# Reading a nanobody interface with a DUF4248 protein

The starting design is a nanobody (VHH) set against a largely helical surface of a DUF4248 domain-containing protein from Prevotellaceae.

Target sequence: MELSNRMYSKTELGLLYFPEATSKATARRHLMDWVKRCNPLWDELKKQGYQVGCQYFSPRQVAIIFEYLGEPDD

Starting nanobody: QWQLVESGGGLVQAGGSLRLSCTASGFAISRFSVGWYRQTAGNEREWVAFITLSDTTEYADSVKGRFTISRDNAKNTVYLQMNSLKPEDTAVYYCATYNAGIGYEPSWGQGTPVTVSS

Here is the predicted structure of the unmutated complex.
């Protein structure tokens, strides 16, 4: 399992969750839609330093995403 | 078919308690994080409580210490225990389920109304 403290790009993480997406941009967009629609996750990411326009999630932000949304490929 | 049904709402006096239920049919609630939300007329839904897949719980500041979210996977149900209710808790309460790993979009139930009289 590769859940430990590493950074992921939004595109990389999007493709892990949505491997059937038609493009890298579609996968990233789906991931961000899910993140923003889960209000407590979105609030927690902002508290942990999420910045608009950043293309990566920090290791802590990734851990929070996995905890709230479930891991890709359980 | 997959359904999510909220229940347990009603009329209660200020200071009272209610327990809301969010029961899933057709799927296992254990595979989802679950959030409780509430909405008053003319306003956006407000997040209230959340329980993760690992059973970590989080609460909005307005309800901390008064509300408790819990999960009973054997009954396929997530509960919201609401104590020390105030008139400002009056709303329709909804639950929603989350799991991005299975590609399922968040679902809402139909809501259960709660009225807290002064």
């Amino acid at each position: 399992m590769e859940l430990s403290n590493r950074m992921y790009s939004k595109t990389e993480l999007g493709l892990l969750y949505f491997p059937e997406a038609t493009s890298k941009a579609t996968a990233r967009r789906h991931l961000m839609d899910w993140v923003k629609r889960c209000n407590p996750l979105w609030d927690e990411l902002k508290k942990q330093g999420y910045q608009v326009g950043c293309q990566y999630f920090s290791p802590r932000q990734v851990a929070i995403i996995f905890e709230y949304l479930g891991e890709p490929d359980d | 078919q997959w359904q999510l049904v909220e229940s347990g709402g009603g009329l209660v006096q200020a200071g009272g308690s209610l327990r809301l239920s969010c029961t899933a049919s057709g799927f296992a609630i254990s595979r989802f994080s679950v959030g409780w939300y509430r909405q008053t007329a003319g306003n956006e839904r407000e997040w209230v409580a959340f329980i993760t897949l690992s059973d970590t719980t989080e609460y909005a500041d307005s309800v901390k210490g008064r509300f408790t979210i819990s999960r009973d996977n054997a009954k396929n149900t997530v509960y919201l225990q609401m104590n020390s209710l105030k008139p400002e808790d009056t709303a329709v309460y909804y639950c929603a389920t989350y799991n991005a790993g299975i590609g399922y979009e968040p679902s809402w139930g139909q809501g259960t109304p709660v009225t807290v009289s002064s």

All structures and changes in binding described here are computed predictions, not measurements. Residues are numbered sequentially along each chain, not by an antibody scheme.

In the binder's framework, Tyr37 hydrogen-bonds to target Asn39, and Trp47 rests on target Asn39 and Pro40. CDR1 and CDR2 meet the target around its Glu67 and Tyr68. CDR3 lies across target Tyr17, Trp34, Cys38 and Leu69, while binder Glu105 forms a salt bridge with target Arg37. Each variant makes one mutation in the running best binder and is compared with it.

## CDR1 and CDR2 around target Tyr68

S33I, in CDR1, gives a poorer predicted binder. Ser33 hydrogen-bonds to the backbone of target Tyr68. The variant has no reliable pose, but isoleucine lacks the hydroxyl and adds branched bulk, either of which could matter so near a backbone.

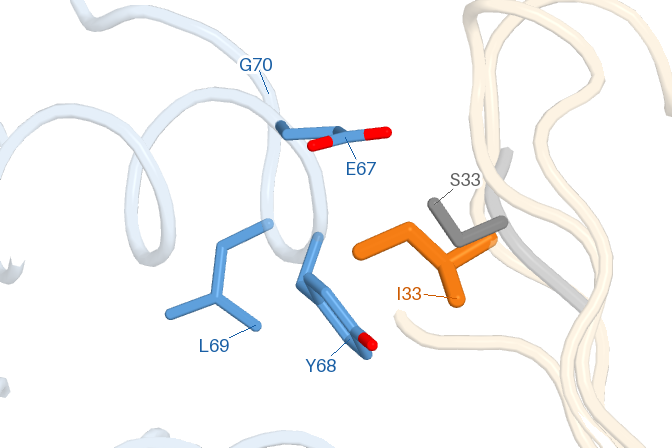
S33I laid onto the earlier design's pose near target Glu67, Tyr68 and Leu69, with the old side chain gray, the new one orange and target residues blue. Each close-up shows one of several predicted models, with close polar atoms joined by dashes; a bond that most other predictions lack is treated as absent in the text.

F50S, in CDR2, is expected to reduce affinity. The phenylalanine ring covers target Cys38, Pro40 and Tyr68. With serine the binding arrangement becomes uncertain, probably because a small polar group cannot replace that broad nonpolar surface.

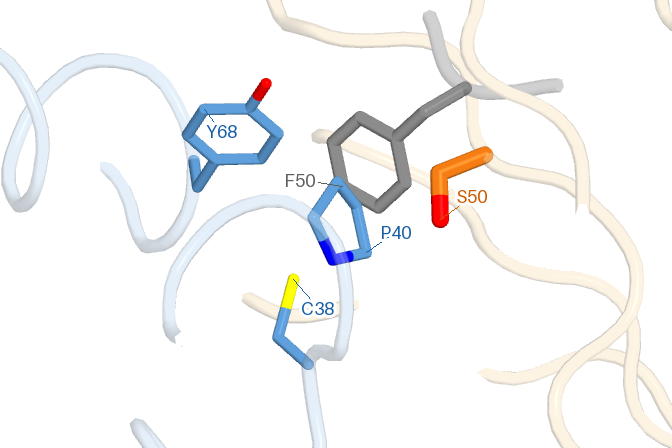
F50S beside target Cys38, Pro40 and Tyr68.

## CDR3 and CDR1 along target Trp34, Cys38 and Tyr68

Y104W, in CDR3, is predicted to be neutral and is not kept. Both tyrosine and tryptophan only graze target Trp34, so the larger ring appears to find nothing more to hold.

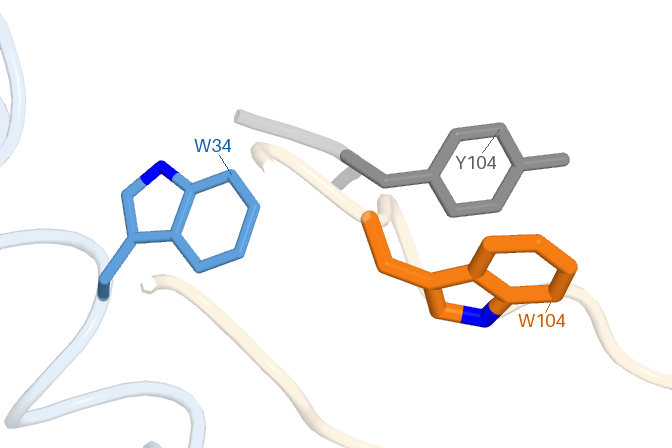
Y104W next to target Trp34.

Y98V, also in CDR3, underperforms in silico. Binder Tyr98 lies against target Cys38, whereas the valine variant cannot be placed with confidence. Valine is hydrophobic but may be too short to fill the ring's space.

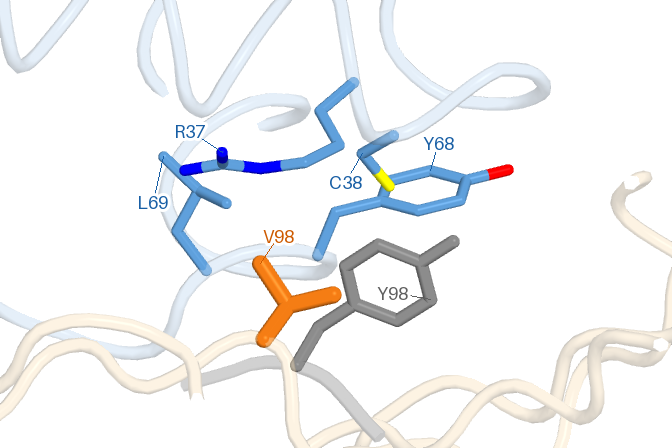
Y98V with target Arg37, Cys38, Tyr68 and Leu69.

Y98N is predicted to be deleterious. Asparagine offers hydrogen-bonding groups but no ring to lay on target Cys38, and no dependable pose emerges. Polarity alone seems an inadequate substitute for tyrosine.

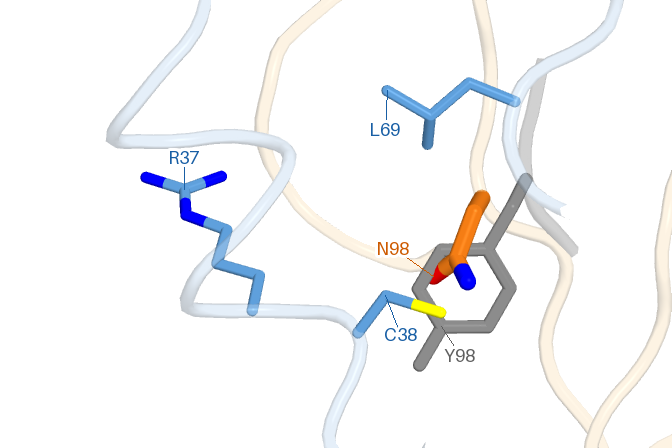
Y98N near target Arg37, Cys38 and Leu69.

Back in CDR1, S33R is a poorer predicted binder. A long, positive side chain replaces the serine that bonds to the target's Tyr68 backbone. Its contacts are uncertain; arginine can donate hydrogen bonds, but plausibly lacks room here.

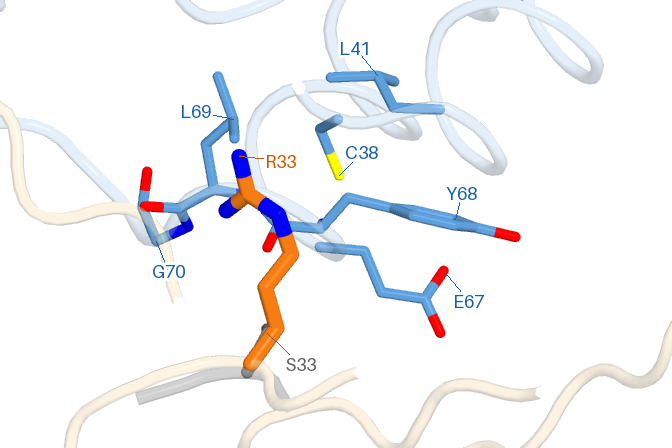
S33R overlaid on the earlier design's pose, among target Cys38, Leu41, Glu67 and Tyr68.

N99I, in CDR3, is predicted to be harmless but no improvement, so Asn99 stays. Asparagine lightly brushes target Trp34 and Leu69, and isoleucine brushes only Trp34. Elsewhere, binder Tyr37 gains a hydrogen bond to the target's Arg37 backbone, while binder Glu58 and Tyr98 settle against target Pro40 and Trp34, respectively. In exchange, binder Tyr37 and Ala100 lose their respective packing with target Asn39 and Trp34, and binder Thr56 loses its hydrogen bond to target Glu67. These shifts may simply cancel.

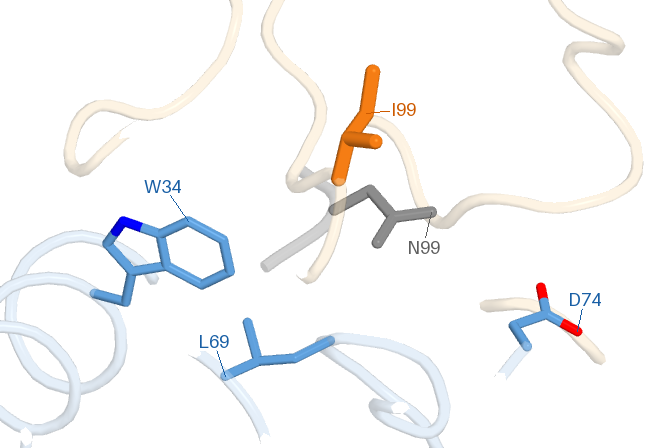
N99I with target Trp34, Leu69 and Asp74.

S33D is expected to reduce affinity. The serine's bond to target Tyr68 has no clear replacement, since the variant's placement is unreliable. Aspartate is fairly small, but its charge is costly to bury, and it cannot donate a hydrogen bond as a hydroxyl can.

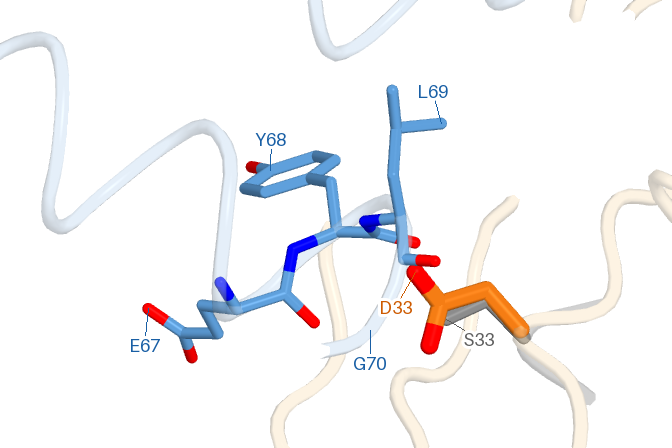
S33D superimposed on the earlier design's pose beside target Glu67 through Gly70.

## The CDRs around target Tyr17 and Leu69

A100I, in CDR3, outperforms the starting design in silico and becomes the running best. Alanine contacts target Tyr17, Trp34 and Leu69, with a backbone-to-backbone hydrogen bond to Leu69. Isoleucine keeps all of this and reaches target Phe18, while binder Tyr98 also meets target Leu69. The larger aliphatic group probably fills this hydrophobic pocket more completely.

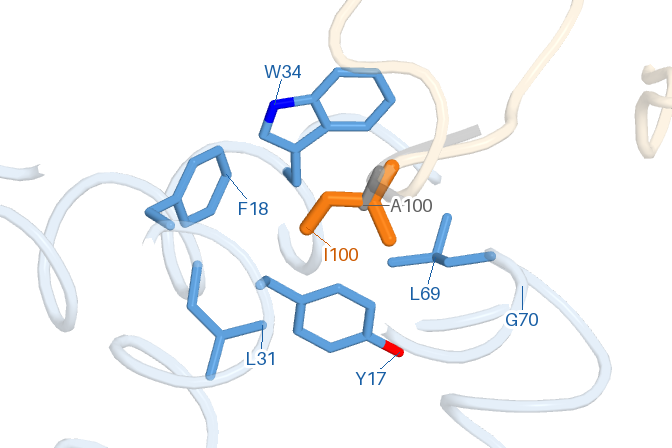
A100I among target Tyr17, Phe18, Leu31, Trp34 and Leu69.

S33H is predicted to be strongly deleterious. An imidazole ring replaces the compact serine bonded to target Tyr68, leaving no trustworthy model of the complex. Crowding is again a reasonable explanation.

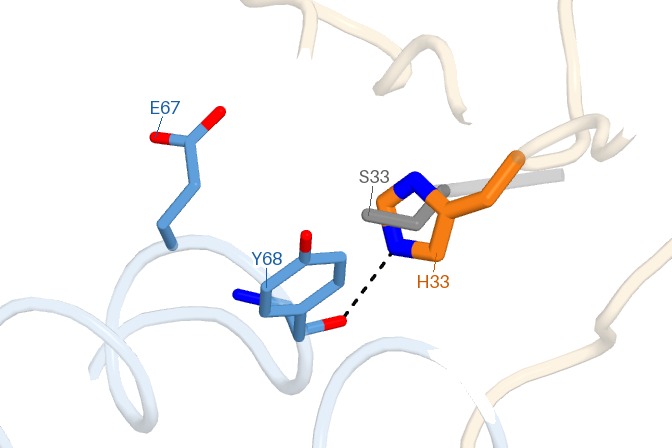
S33H beside target Glu67 and Tyr68.

Y98L gives a much poorer predicted binder. In the running best, Tyr98 touches target Cys38 and Leu69; where leucine would sit is unclear. Even a sizeable aliphatic group apparently cannot stand in for the flat aromatic side chain.

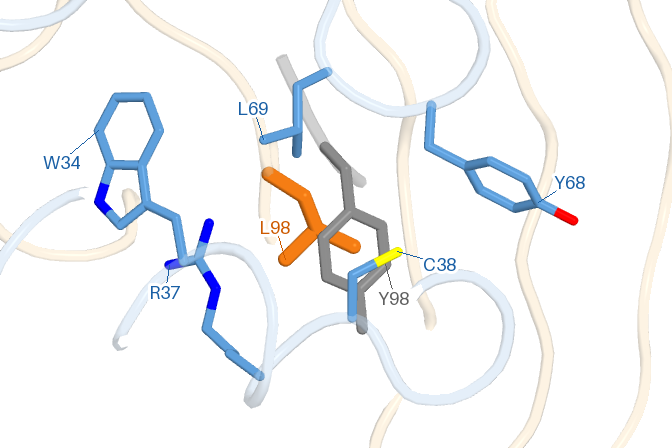
Y98L with target Trp34, Arg37, Cys38, Tyr68 and Leu69.

G101V, in CDR3, is expected to enhance affinity greatly and is carried forward with A100I. Glycine only skims target Leu69 and Glu71, whereas valine presses against target Tyr17. Binder Tyr98 loses its contact with target Leu69, evidently a tolerable cost. Valine likely helps by covering aromatic surface, and may also stiffen the loop.

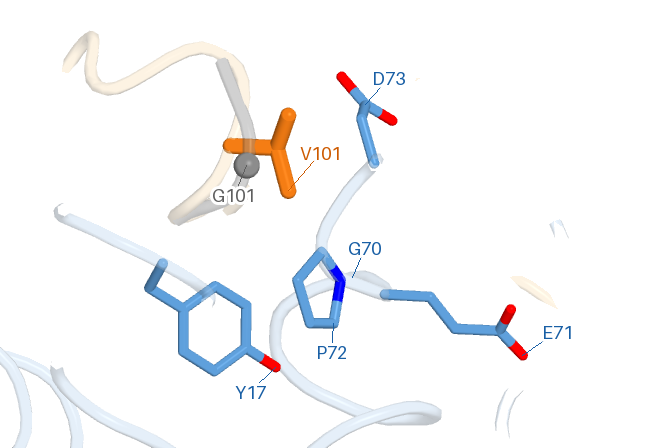
G101V near target Tyr17 and the loop from Gly70 to Asp73.

In CDR2, L53D is predicted to be very harmful. Binder Leu53 makes a main-chain hydrogen bond with the backbone of target Glu67, and the variant has no convincing pose. Aspartate could in principle keep that bond, so the contact alone does not explain the result. Repulsion from the acidic Glu67 is one possibility.

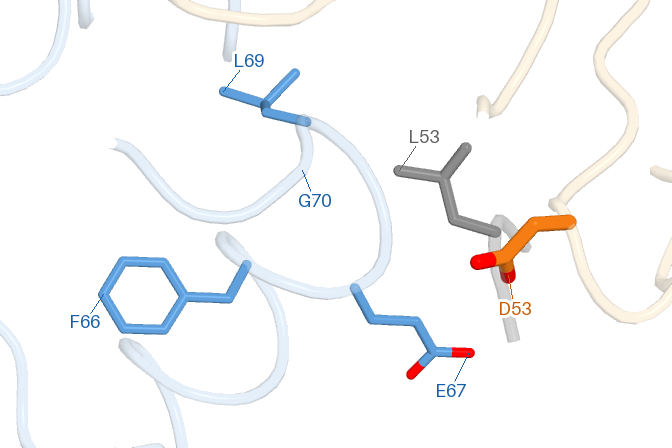
L53D with target Phe66, Glu67, Leu69 and Gly70.

N99L underperforms by a wide margin in silico. Binder Asn99 has only glancing contact with target Trp34 and Leu69, yet the leucine variant cannot be positioned reliably. The contacts do not explain why it fares so differently from isoleucine, which was tried in an earlier background.

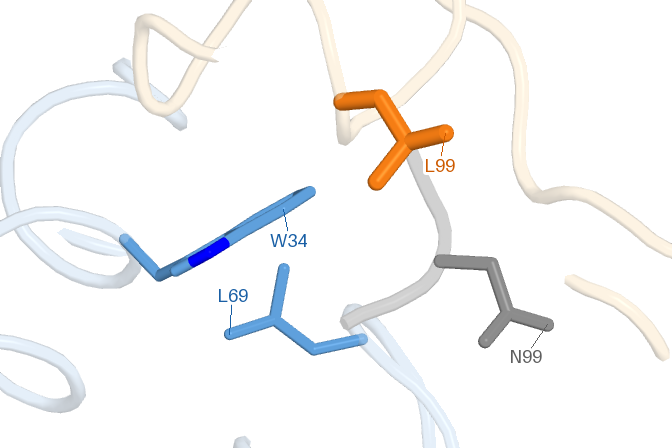
N99L laid onto the earlier design's pose near target Trp34 and Leu69.

Y98R is expected to reduce affinity sharply. It removes the ring resting on target Cys38, and the new contacts cannot be assigned. A positive charge near target Arg37 may add to the loss of aromatic shape shared by every substitution here.

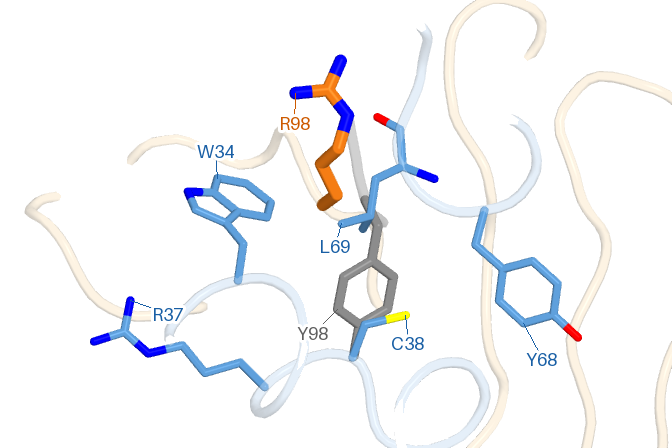
Y98R overlaid on the earlier design's pose, with target Trp34, Arg37, Cys38 and Tyr68.

I100Y is a far poorer predicted binder. Isoleucine nestles among target Tyr17, Phe18, Trp34 and Leu69, while tyrosine yields no well-defined pose. A pocket that favors isoleucine over alanine probably still has too little room for a rigid ring with a polar tip.

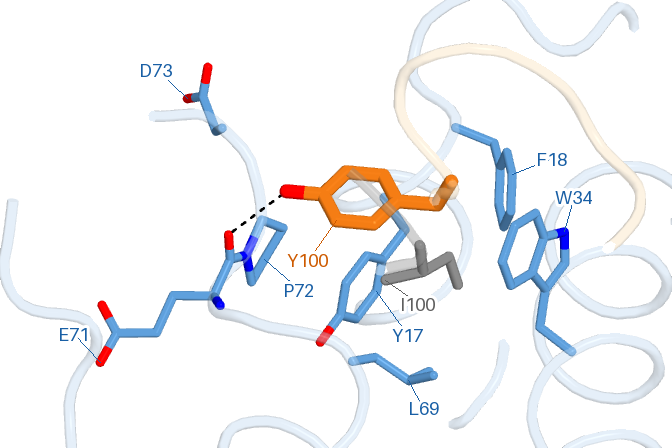
I100Y among target Tyr17, Phe18, Trp34, Leu69 and Glu71.

## CDR1 at target Tyr68 and CDR3 at target Trp34

S33K is predicted to be highly deleterious. Lysine replaces the hydroxyl bonded to the target's Tyr68 backbone with a long, charged chain, and the modelled complex is uncertain. Nonpolar, acidic, basic and aromatic replacements all fare worse, suggesting that serine's small size, its hydroxyl or both are needed.

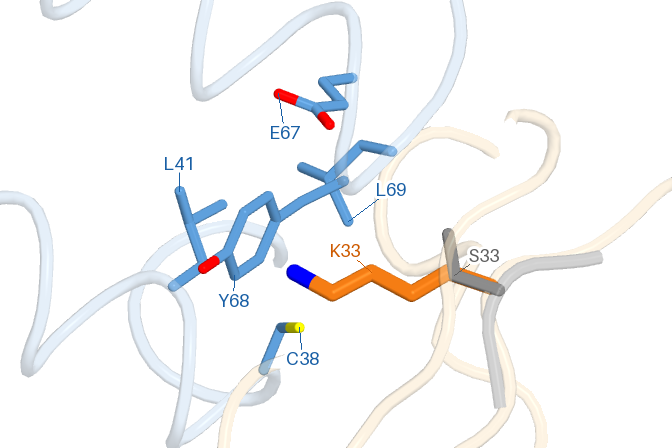
S33K superimposed on the earlier design's pose, near target Cys38, Leu41, Glu67 and Tyr68.

G103Q, in CDR3, is predicted to be beneficial and joins the running best. Glycine scarcely reaches target Trp34, but glutamine lies against it. Binder Tyr98 and Pro106 also pick up packing with that tryptophan, and binder Tyr104 gains a backbone hydrogen bond to it. The benefit may come from both the new side chain and a closer fit of the surrounding loop.

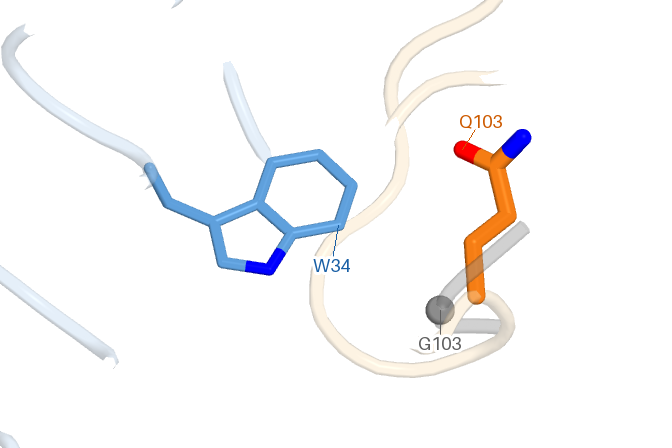
G103Q beside target Trp34.

## The whole interface

The best design overall carries A100I, G101V and G103Q. It is a far better predicted binder than the start, and its interface is modelled with confidence.

Final nanobody: QWQLVESGGGLVQAGGSLRLSCTASGFAISRFSVGWYRQTAGNEREWVAFITLSDTTEYADSVKGRFTISRDNAKNTVYLQMNSLKPEDTAVYYCATYNIVIQYEPSWGQGTPVTVSS

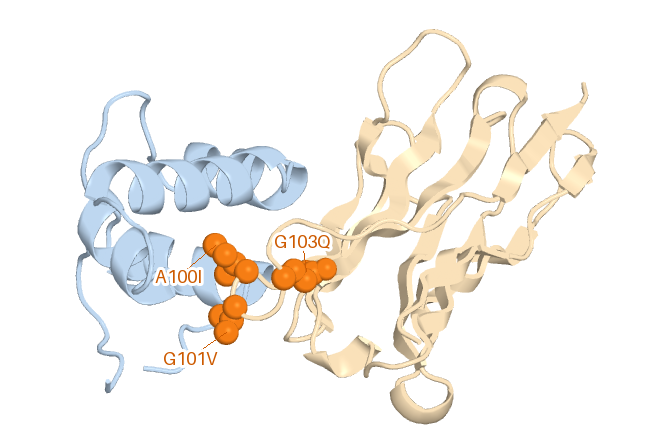
The final complex, with the target pale blue, the binder pale orange and the side chains from A100I, G101V and G103Q as orange spheres.

The predictions favor a CDR3 that covers the target's hydrophobic patch of Tyr17, Phe18, Trp34 and Leu69 with medium-sized side chains. On the binder, that means isoleucine at 100 in the pocket, valine at 101 against target Tyr17, and glutamine at 103 along target Trp34. They also favor keeping the binder's aromatic Phe50 and Tyr98 around target Cys38, and its small Ser33 against the backbone of target Tyr68.

Other contacts support this core in the final model, though most were not probed by mutation. Binder Thr52, Ser54, Thr56 and the Leu53 backbone hydrogen-bond to target Glu67. Binder Trp47 covers target Asn39 and Pro40, binder Tyr104 meets target His30, and binder Glu105 pairs with target Arg37.

The binder changes that the predictions disfavor are larger side chains at 33, loss of the ring at 50 or 98, aspartate at 53, leucine at 99 and a ring as large as tyrosine at 100.